An isoleucine on a surface helix sat at the heart of this site on a GCN5-related N-acetyltransferase from Bacillota, and a 70-residue minibinder laid two of its own helices against it. All structures and binding changes described here came from computation, and none was measured.

Target sequence: MIIREIREDDAILFLDLQKTIEEETQFMLLESGERETAVAEKRKLIRAVLNRDNQTVFVVENNDGRLVGYLRALGGEYEKSRHTAYITMGVLQEFTGQGLGTRLLETLDEWAQHNGIHRLELIVMQPNKAAIGLYEKMGYEIEGTKRDSLFIDGVYVDEYYMGKLLPKS

Starting binder: GEEEFLQKLFKGLTPTRRQTLLLLYNKFKNDDSPDGKRIIELLQQIAGSSDTDEKDRLYDQVVDVYERMQ

Co-folded model of the target and the binder:
């Protein structure tokens, strides 16, 4: 398994990966089938993300060229926030429990240090104990609770804001 | 058969493009729509080609057909 930056040529596989993960778990924001992005639009989004130096997408590629996980880092839009990156990640259920989340976050940390990122941040559903545990192991701290921000299967669900500060180089 | 076809289809392609074409083949191999049939026809042309530049051009055509279906 290798972790590499996404390319425009990944658009079809990446869109399929995101949709598959959304079908497998309730812990991704989009419900199954809710992602309506066309492939051409996904290709343009990949290009746009890679066109700024404070953002990127990493993909996990197996030996066959299959994409099995990803991590997206979106940089702050304005000058006052350009040192920040907002994180989304997912791994196919079949490949969970193999340390890929840790490897993605380690790759992110190295990238962030080389690209002027001081603060990494994310939002995670409170019931997602595995993800919270992983983020805490990697140095993230809970910074607040976004109460009743989601409605899932008839139940209101809290989200946590989590953040990590990287050393200044 | 199918295995032989896929081996010819994948020859000379990057791992990313092999997986992309495999995904589209599985999606459309039993699709009777005009666009589904066009995709399979293009995959057959790719499998029948020994020219890398022709394979690249045909690959772009597969992607274009699929993107128009979206």
């Amino acid at each position: 398994m290798i972790i590499r930056e996404i390319r425009e040529d990944d658009a079809i596989l990446f869109l399929d990966l995101q949709k598959t993960i959304e079908e497998e778990t309730q812990f991704m924001l989009l419900e199954s089938g809710e992602r309506e992005t066309a492939v051409a639009e996904k290709r343009k989004l990949i290009r746009a993300v890679l066109n700024r130096d404070n953002q990127t997408v990493f993909v996990v590629e197996n030996n066959d060229g299959r994409l099995v996980g990803y991590l997206r880092a979106l940089g702050g839009e304005y000058e006052k926030s350009r040192h920040t990156a907002y994180i989304t990640m997912g791994v196919l259920q079949e490949f969970t429990g193999q340390g890929l989340g840790t490897r993605l976050l380690e790759t992110l940390d190295e990238w962030a240090q080389h690209n002027g990122i001081h603060r990494l941040e994310l939002i995670v559903m409170q019931p997602n104990k595995a993800a919270i545990g992983l983020y805490e192991k990697m140095g993230y701290e809970i910074e607040g609770t976004k109460r009743d921000s989601l409605f899932i299967d008839g139940v209101y669900v809290d989200e946590y804001y989590m953040g990590k500060l990287l050393p200044k180089s | 058969g199918e295995e032989e076809f896929l081996q010819k289809l994948f020859k000379g392609l990057t791992p990313t493009r092999r997986q992309t074409l495999l995904l589209l083949y599985n999606k459309f191999k039993n699709d009777d729509s005009p666009d589904g049939k066009r995709i399979i026809e293009l995959l057959q042309q790719i499998a029948g080609s020994s020219d890398t530049d022709e394979k690249d051009r045909l690959y772009d055509q597969v992607v274009d057909v699929y993107e128009r279906m979206q």

That isoleucine, target I12, was surrounded by binder T20 from helix 2 and V63 and Y66 from helix 4. On either side, binder R17 formed a salt bridge with target D9, and binder E67 with target R43. Each step made replacements in the parent, meaning the best design up to that point, and was compared with it.

## Step 1: T20A

The T20A replacement compromised predicted affinity for the target. In helix 2, threonine had rested against target I12. Alanine still reached I12 and also met target L13, but binder V63 lost its contact with I12. The smaller side chain probably left the packing around the isoleucine looser, and T20 stayed.

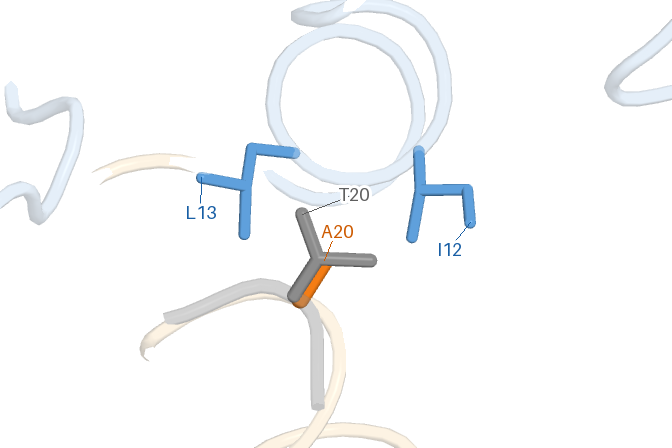
T20A, with the old side chain in gray, the new one in orange, and target I12 and L13 in blue. Here and below, any dashes link polar atoms that lie close in one sampled model; only those that persist from model to model count as bonds in the text.

## Step 2: Y66G+Q70Y

Computed affinity following Y66G+Q70Y turned out lower. Binder Y66 had covered target I12 and V39, whereas glycine only grazed I12. At the binder's tail, Y70 traded the glutamine's contact with target A38 for target L15 and D16, hydrogen bonding to D16 and making backbone hydrogen bonds with target K19 and T37. Those gains and others nearby may not have paid for losing a ring and putting a flexible glycine in helix 4. Neither replacement was kept.

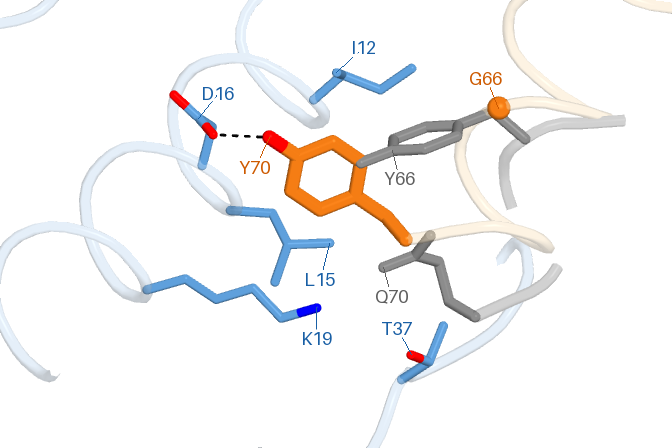
Y66G+Q70Y, with the old binder laid onto the new pose, beside target I12, L15, D16, K19 and T37.

## Step 3: T16K+L23I

For the T16K+L23I variant, modelled binding deteriorated sharply. In helix 2, T16 had hydrogen bonded to target R7 and touched D10. Lysine made salt bridges with target D9 and D10, but brought its positive charge near target R4 and R7. Binder R17 also lost its bridge to D9, and binder Q19 lost packing against target L13 and D64. I23 met target D16 just as leucine had, so lysine was the likelier cause, though it was not tested alone. The parent stood.

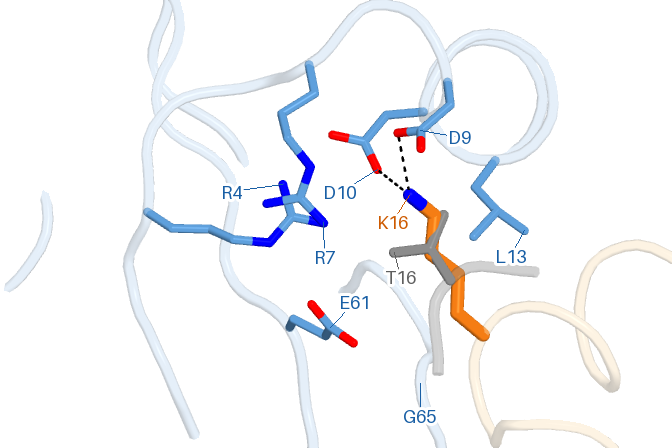
T16K among target R4, R7, D9, D10 and L13.

## Step 4: P15L

With P15L included, the binder was predicted to outbind the parent. Proline, early in helix 2, had only skimmed target E61, D64 and G65, while leucine settled against D64 in the target's loop. Its longer side chain plausibly filled a gap that the proline ring could not reach across. L15 was carried forward.

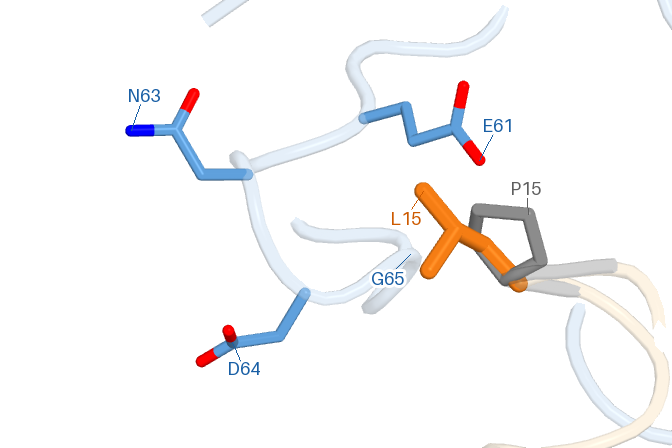
P15L beside target E61, N63, D64 and G65.

## Step 5: Y59F+E67S

What Y59F+E67S did to predicted binding, relative to the parent, was reduce it. Both positions lay in helix 4, and either ring at 59 merely brushed target D9. E67 had leaned on target A40 and paired with R43, whereas serine hardly reached target V39 and A40. Losing the acid seemed the simplest explanation, although the missing tyrosine hydroxyl could have contributed. Both were dropped.

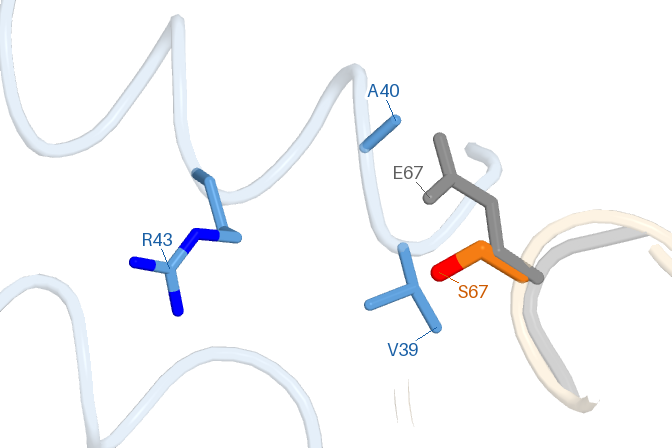
E67S near target V39, A40 and R43.

## Step 6: Y66W+Q70N

Swapping in Y66W+Q70N gave a binder expected to be weaker. Tryptophan kept the contact with target I12 but gave up V39, suggesting that a larger ring did not fit this surface as well. At the tail, a faint touch on target K19 gave way to no lasting contact. The two effects could not be separated, and the parent was retained.

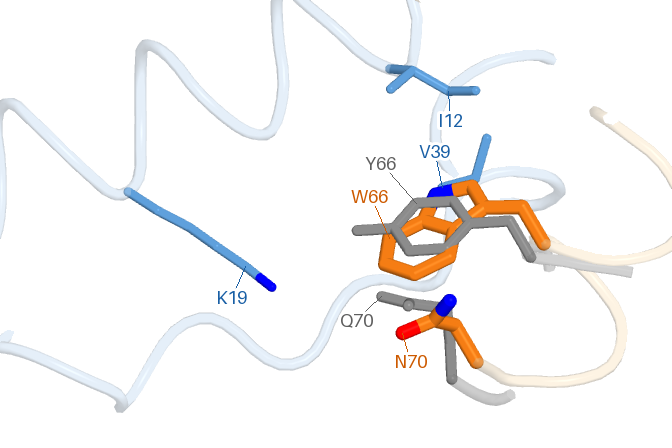
Y66W+Q70N with target I12, K19 and V39.

## Step 7: Y66E

The Y66E replacement weakened computed affinity. Glutamate also held on to target I12 and lost V39, and a new contact between binder L24 and I12 did not make up for it. This single change supported the idea that tyrosine earned its place by spanning both nonpolar side chains, where a carboxylate would be costly to strip of water. Y66 stayed.

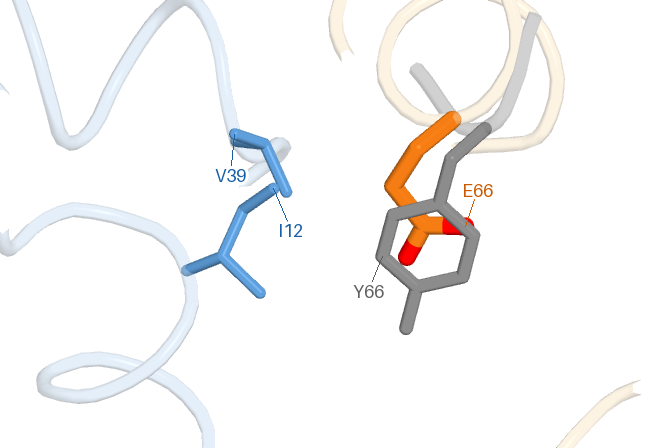
Y66E against target I12 and V39.

## Step 8: Q19A+G36A

Predicted affinity following Q19A+G36A turned out higher. In helix 2, Q19 had touched target L13, D64, G65 and R66 and hydrogen bonded to the D64 backbone, while alanine kept only L13 and G65. Position 36, in helix 3, had no lasting target contact before or after.

The contacts therefore did not explain the gain. Alanine favors helices, so either replacement might have steadied the binder, but neither was isolated. Both entered the parent.

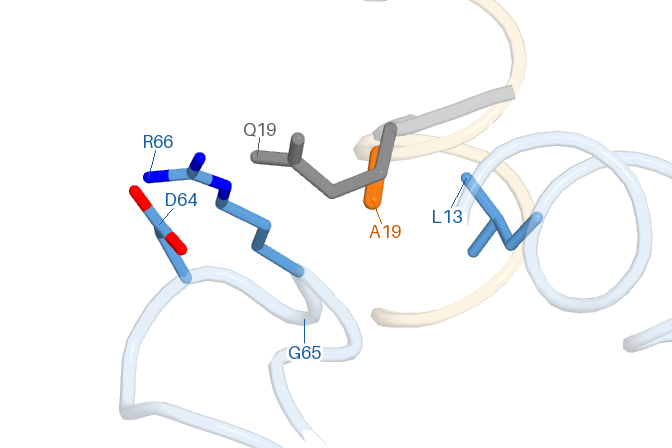
Q19A beside target L13, D64, G65 and R66.

## Step 9: L6F+E67D

For the L6F+E67D variant, modelled binding improved. E67 had lain against target V39 and A40 and bridged to R43. The shorter aspartate gave up that bridge, nestled against target A38 and V39, and hydrogen bonded to the backbone of V39 and A40.

Those residues sat at the start of a target helix, where exposed backbone NH groups typically welcome a carboxylate, so aspartate may have served as a helix cap. Position 6 in helix 1 stayed off the interface, but an effect of F6 on the fold could not be excluded. Both were carried forward.

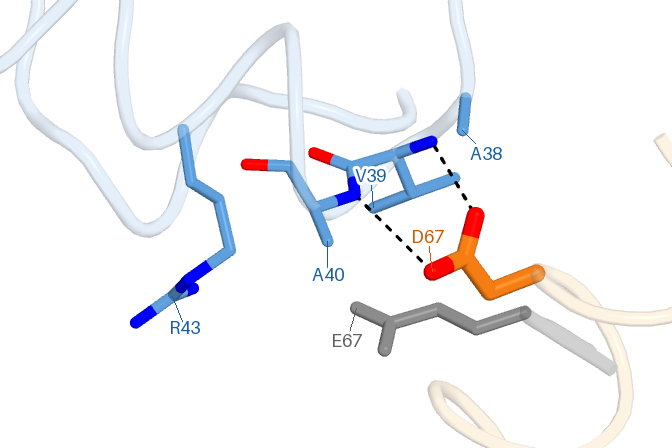
E67D with target A38, V39, A40 and R43.

## Step 10: Y59H

With Y59H included, the binder was expected to underperform the parent. Tyrosine had only grazed target D9, and histidine made no consistent contact. Meanwhile binder V63, a turn along helix 4, shifted from target I12 to V39. Y59 may thus have mattered indirectly, by positioning its helix, and it was retained.

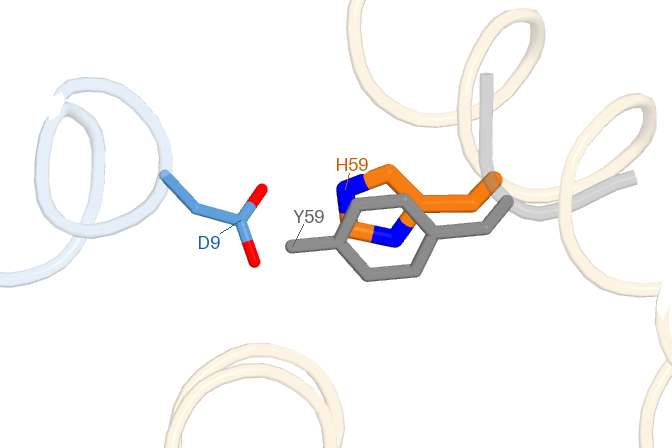
Y59H near target D9.

## Step 11: T16L+D67L

What T16L+D67L did to computed binding was reduce it drastically. In the parent, T16 had sat against target D9 and D10, and D67 had held the backbone of target V39 and A40. The variant could not be placed reliably on the target, so there were no new contacts to interpret. Leucine presumably suited one or both polar surroundings poorly, and the pair was discarded.

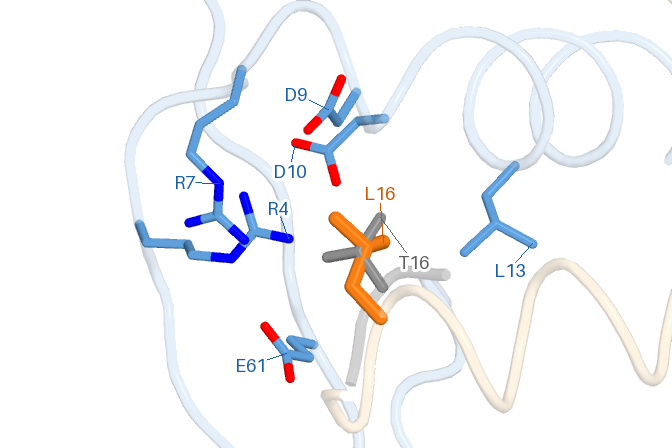
T16L with target R4, R7, D9, D10, L13 and E61.

## Step 12: L15Q+D67F

Swapping in L15Q+D67F left a far weaker binder in the prediction. Glutamine kept leucine's contacts with target D64 and G65 and added a hydrogen bond to target E61. Phenylalanine lost the backbone hydrogen bonds and lodged among target A11, I12, L15, E41 and K42. Binder Y66 came off target V39, and the binder's own D64 gained a bridge to target R43 but approached the like-charged E41. The bulky ring may have unsettled helix 4 despite its added packing. Neither replacement was kept.

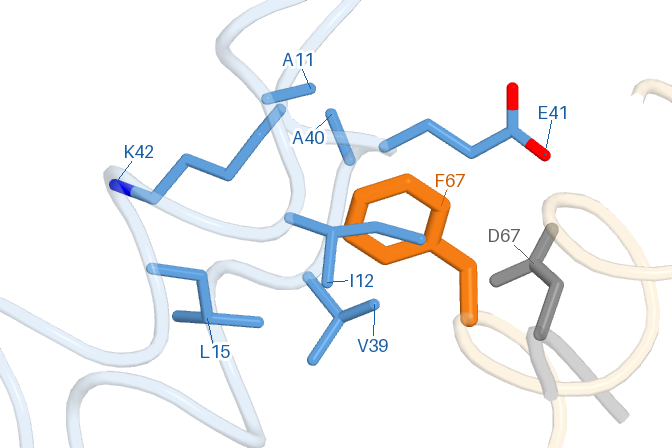
D67F among target A11, I12, L15, V39, A40, E41 and K42.

## Step 13: R17N

The R17N replacement severely compromised predicted affinity. From helix 2, arginine had lain along target D9 and formed a salt bridge with it, whereas the short, neutral asparagine held no contact with the target. As the only replacement, it marked R17 as a key residue, probably for both reach and charge. R17 stayed.

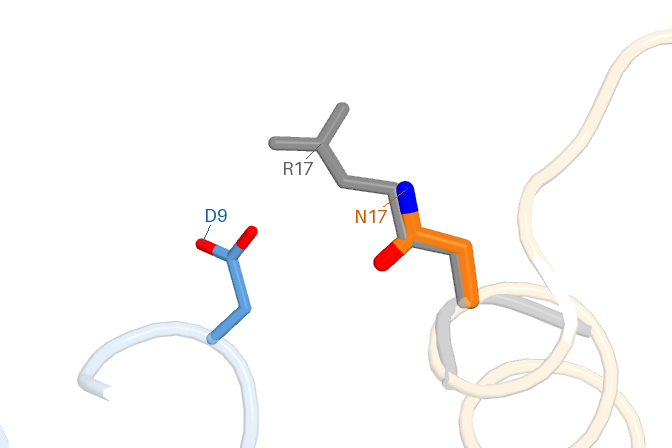
R17N opposite target D9.

## Step 14: L15P+D67E

Modelled affinity following L15P+D67E turned out lower. Both replacements restored starting residues. Proline again only skimmed the target's D64 and G65, and glutamate recovered the bridge to target R43 at the expense of the backbone hydrogen bonds. This agreed with steps 4 and 9 without showing how the loss was shared, and the parent stood.

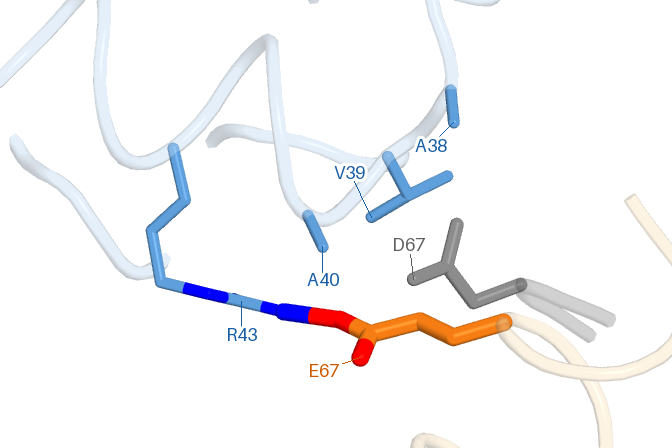
D67E beside target A38, V39, A40 and R43.

## Step 15: D67V

For the D67V variant, predicted binding deteriorated greatly. Valine still touched target V39, but lost A38 and had no side-chain oxygen to accept hydrogen bonds from the V39 and A40 backbone. With position 67 changed alone, this was the clearest support for the capping explanation. D67 was retained.

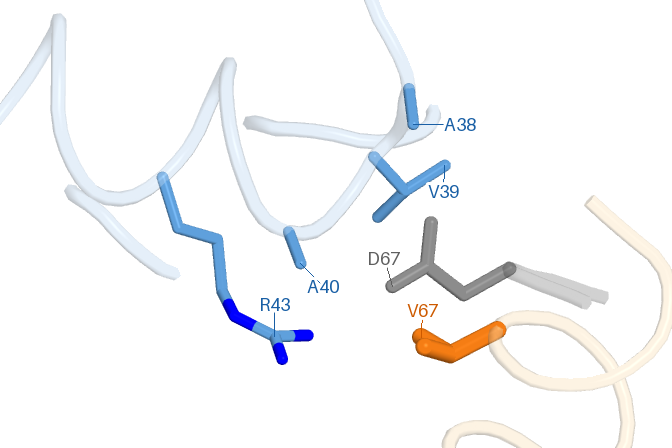
D67V near target A38, V39, A40 and R43.

## Step 16: L15R+K27F

With L15R+K27F included, the binder was predicted to fall short of the parent. Arginine exchanged leucine's fit against target D64 and G65 for a salt bridge to target E61 and hydrogen bonds to the backbone of N62 and N63. Farther along helix 2, K27 had bridged to target D16, which phenylalanine scarcely reached. Either loss could have outweighed the new polar contacts, and both replacements were dropped.

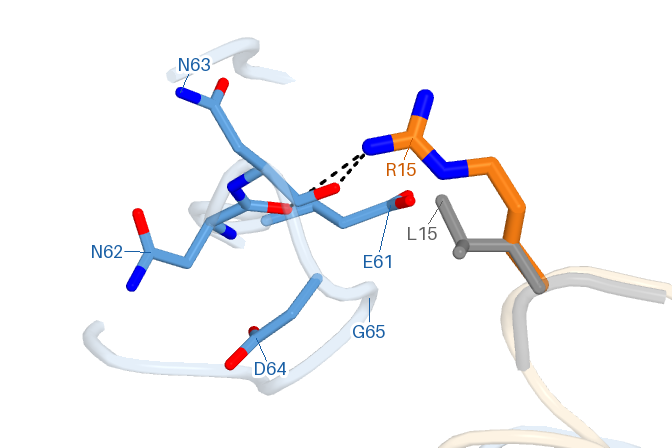
L15R beside target E61, N62, N63, D64 and G65.

## The final design and what the target wanted

The best design was the parent from step 9, carrying L6F+P15L+Q19A+G36A+E67D, and it was predicted to bind far better than the start.

Final binder: GEEEFFQKLFKGLTLTRRATLLLLYNKFKNDDSPDAKRIIELLQQIAGSSDTDEKDRLYDQVVDVYDRMQ

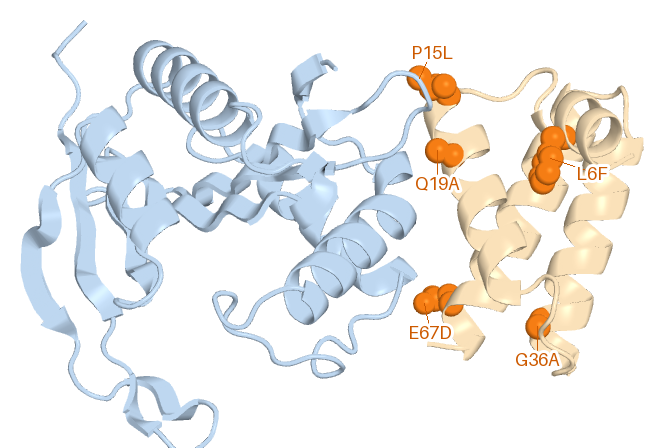
The final complex, with the target in pale blue, the binder in pale orange, and side chains that differ from the start as orange spheres.

The predictions favored a largely nonpolar center, with binder T20, L24, V63 and Y66 enclosing target I12, and the tyrosine extending to target V39. They also favored two polar anchors: arginine at binder 17 for target D9, and aspartate at binder 67 for the backbone of target V39 and A40. Replacing either anchor alone brought a large computed loss.

Around these, the predictions preferred leucine at binder 15 against the target's D64 and G65 loop, and tyrosine at 59 despite its marginal contact. Threonine at 16, alanine at 19, and L23 and K27 facing target D16 also belonged to the best binder, though their evidence came only from paired replacements.

The predictions argued against nonpolar side chains at binder 67, substitutes at 66 that let go of target V39, alanine at 20, proline at 15, and probably long or positively charged residues at 16. Extra contacts elsewhere did not rescue the variants that disturbed the anchors or the packing over target I12 and V39.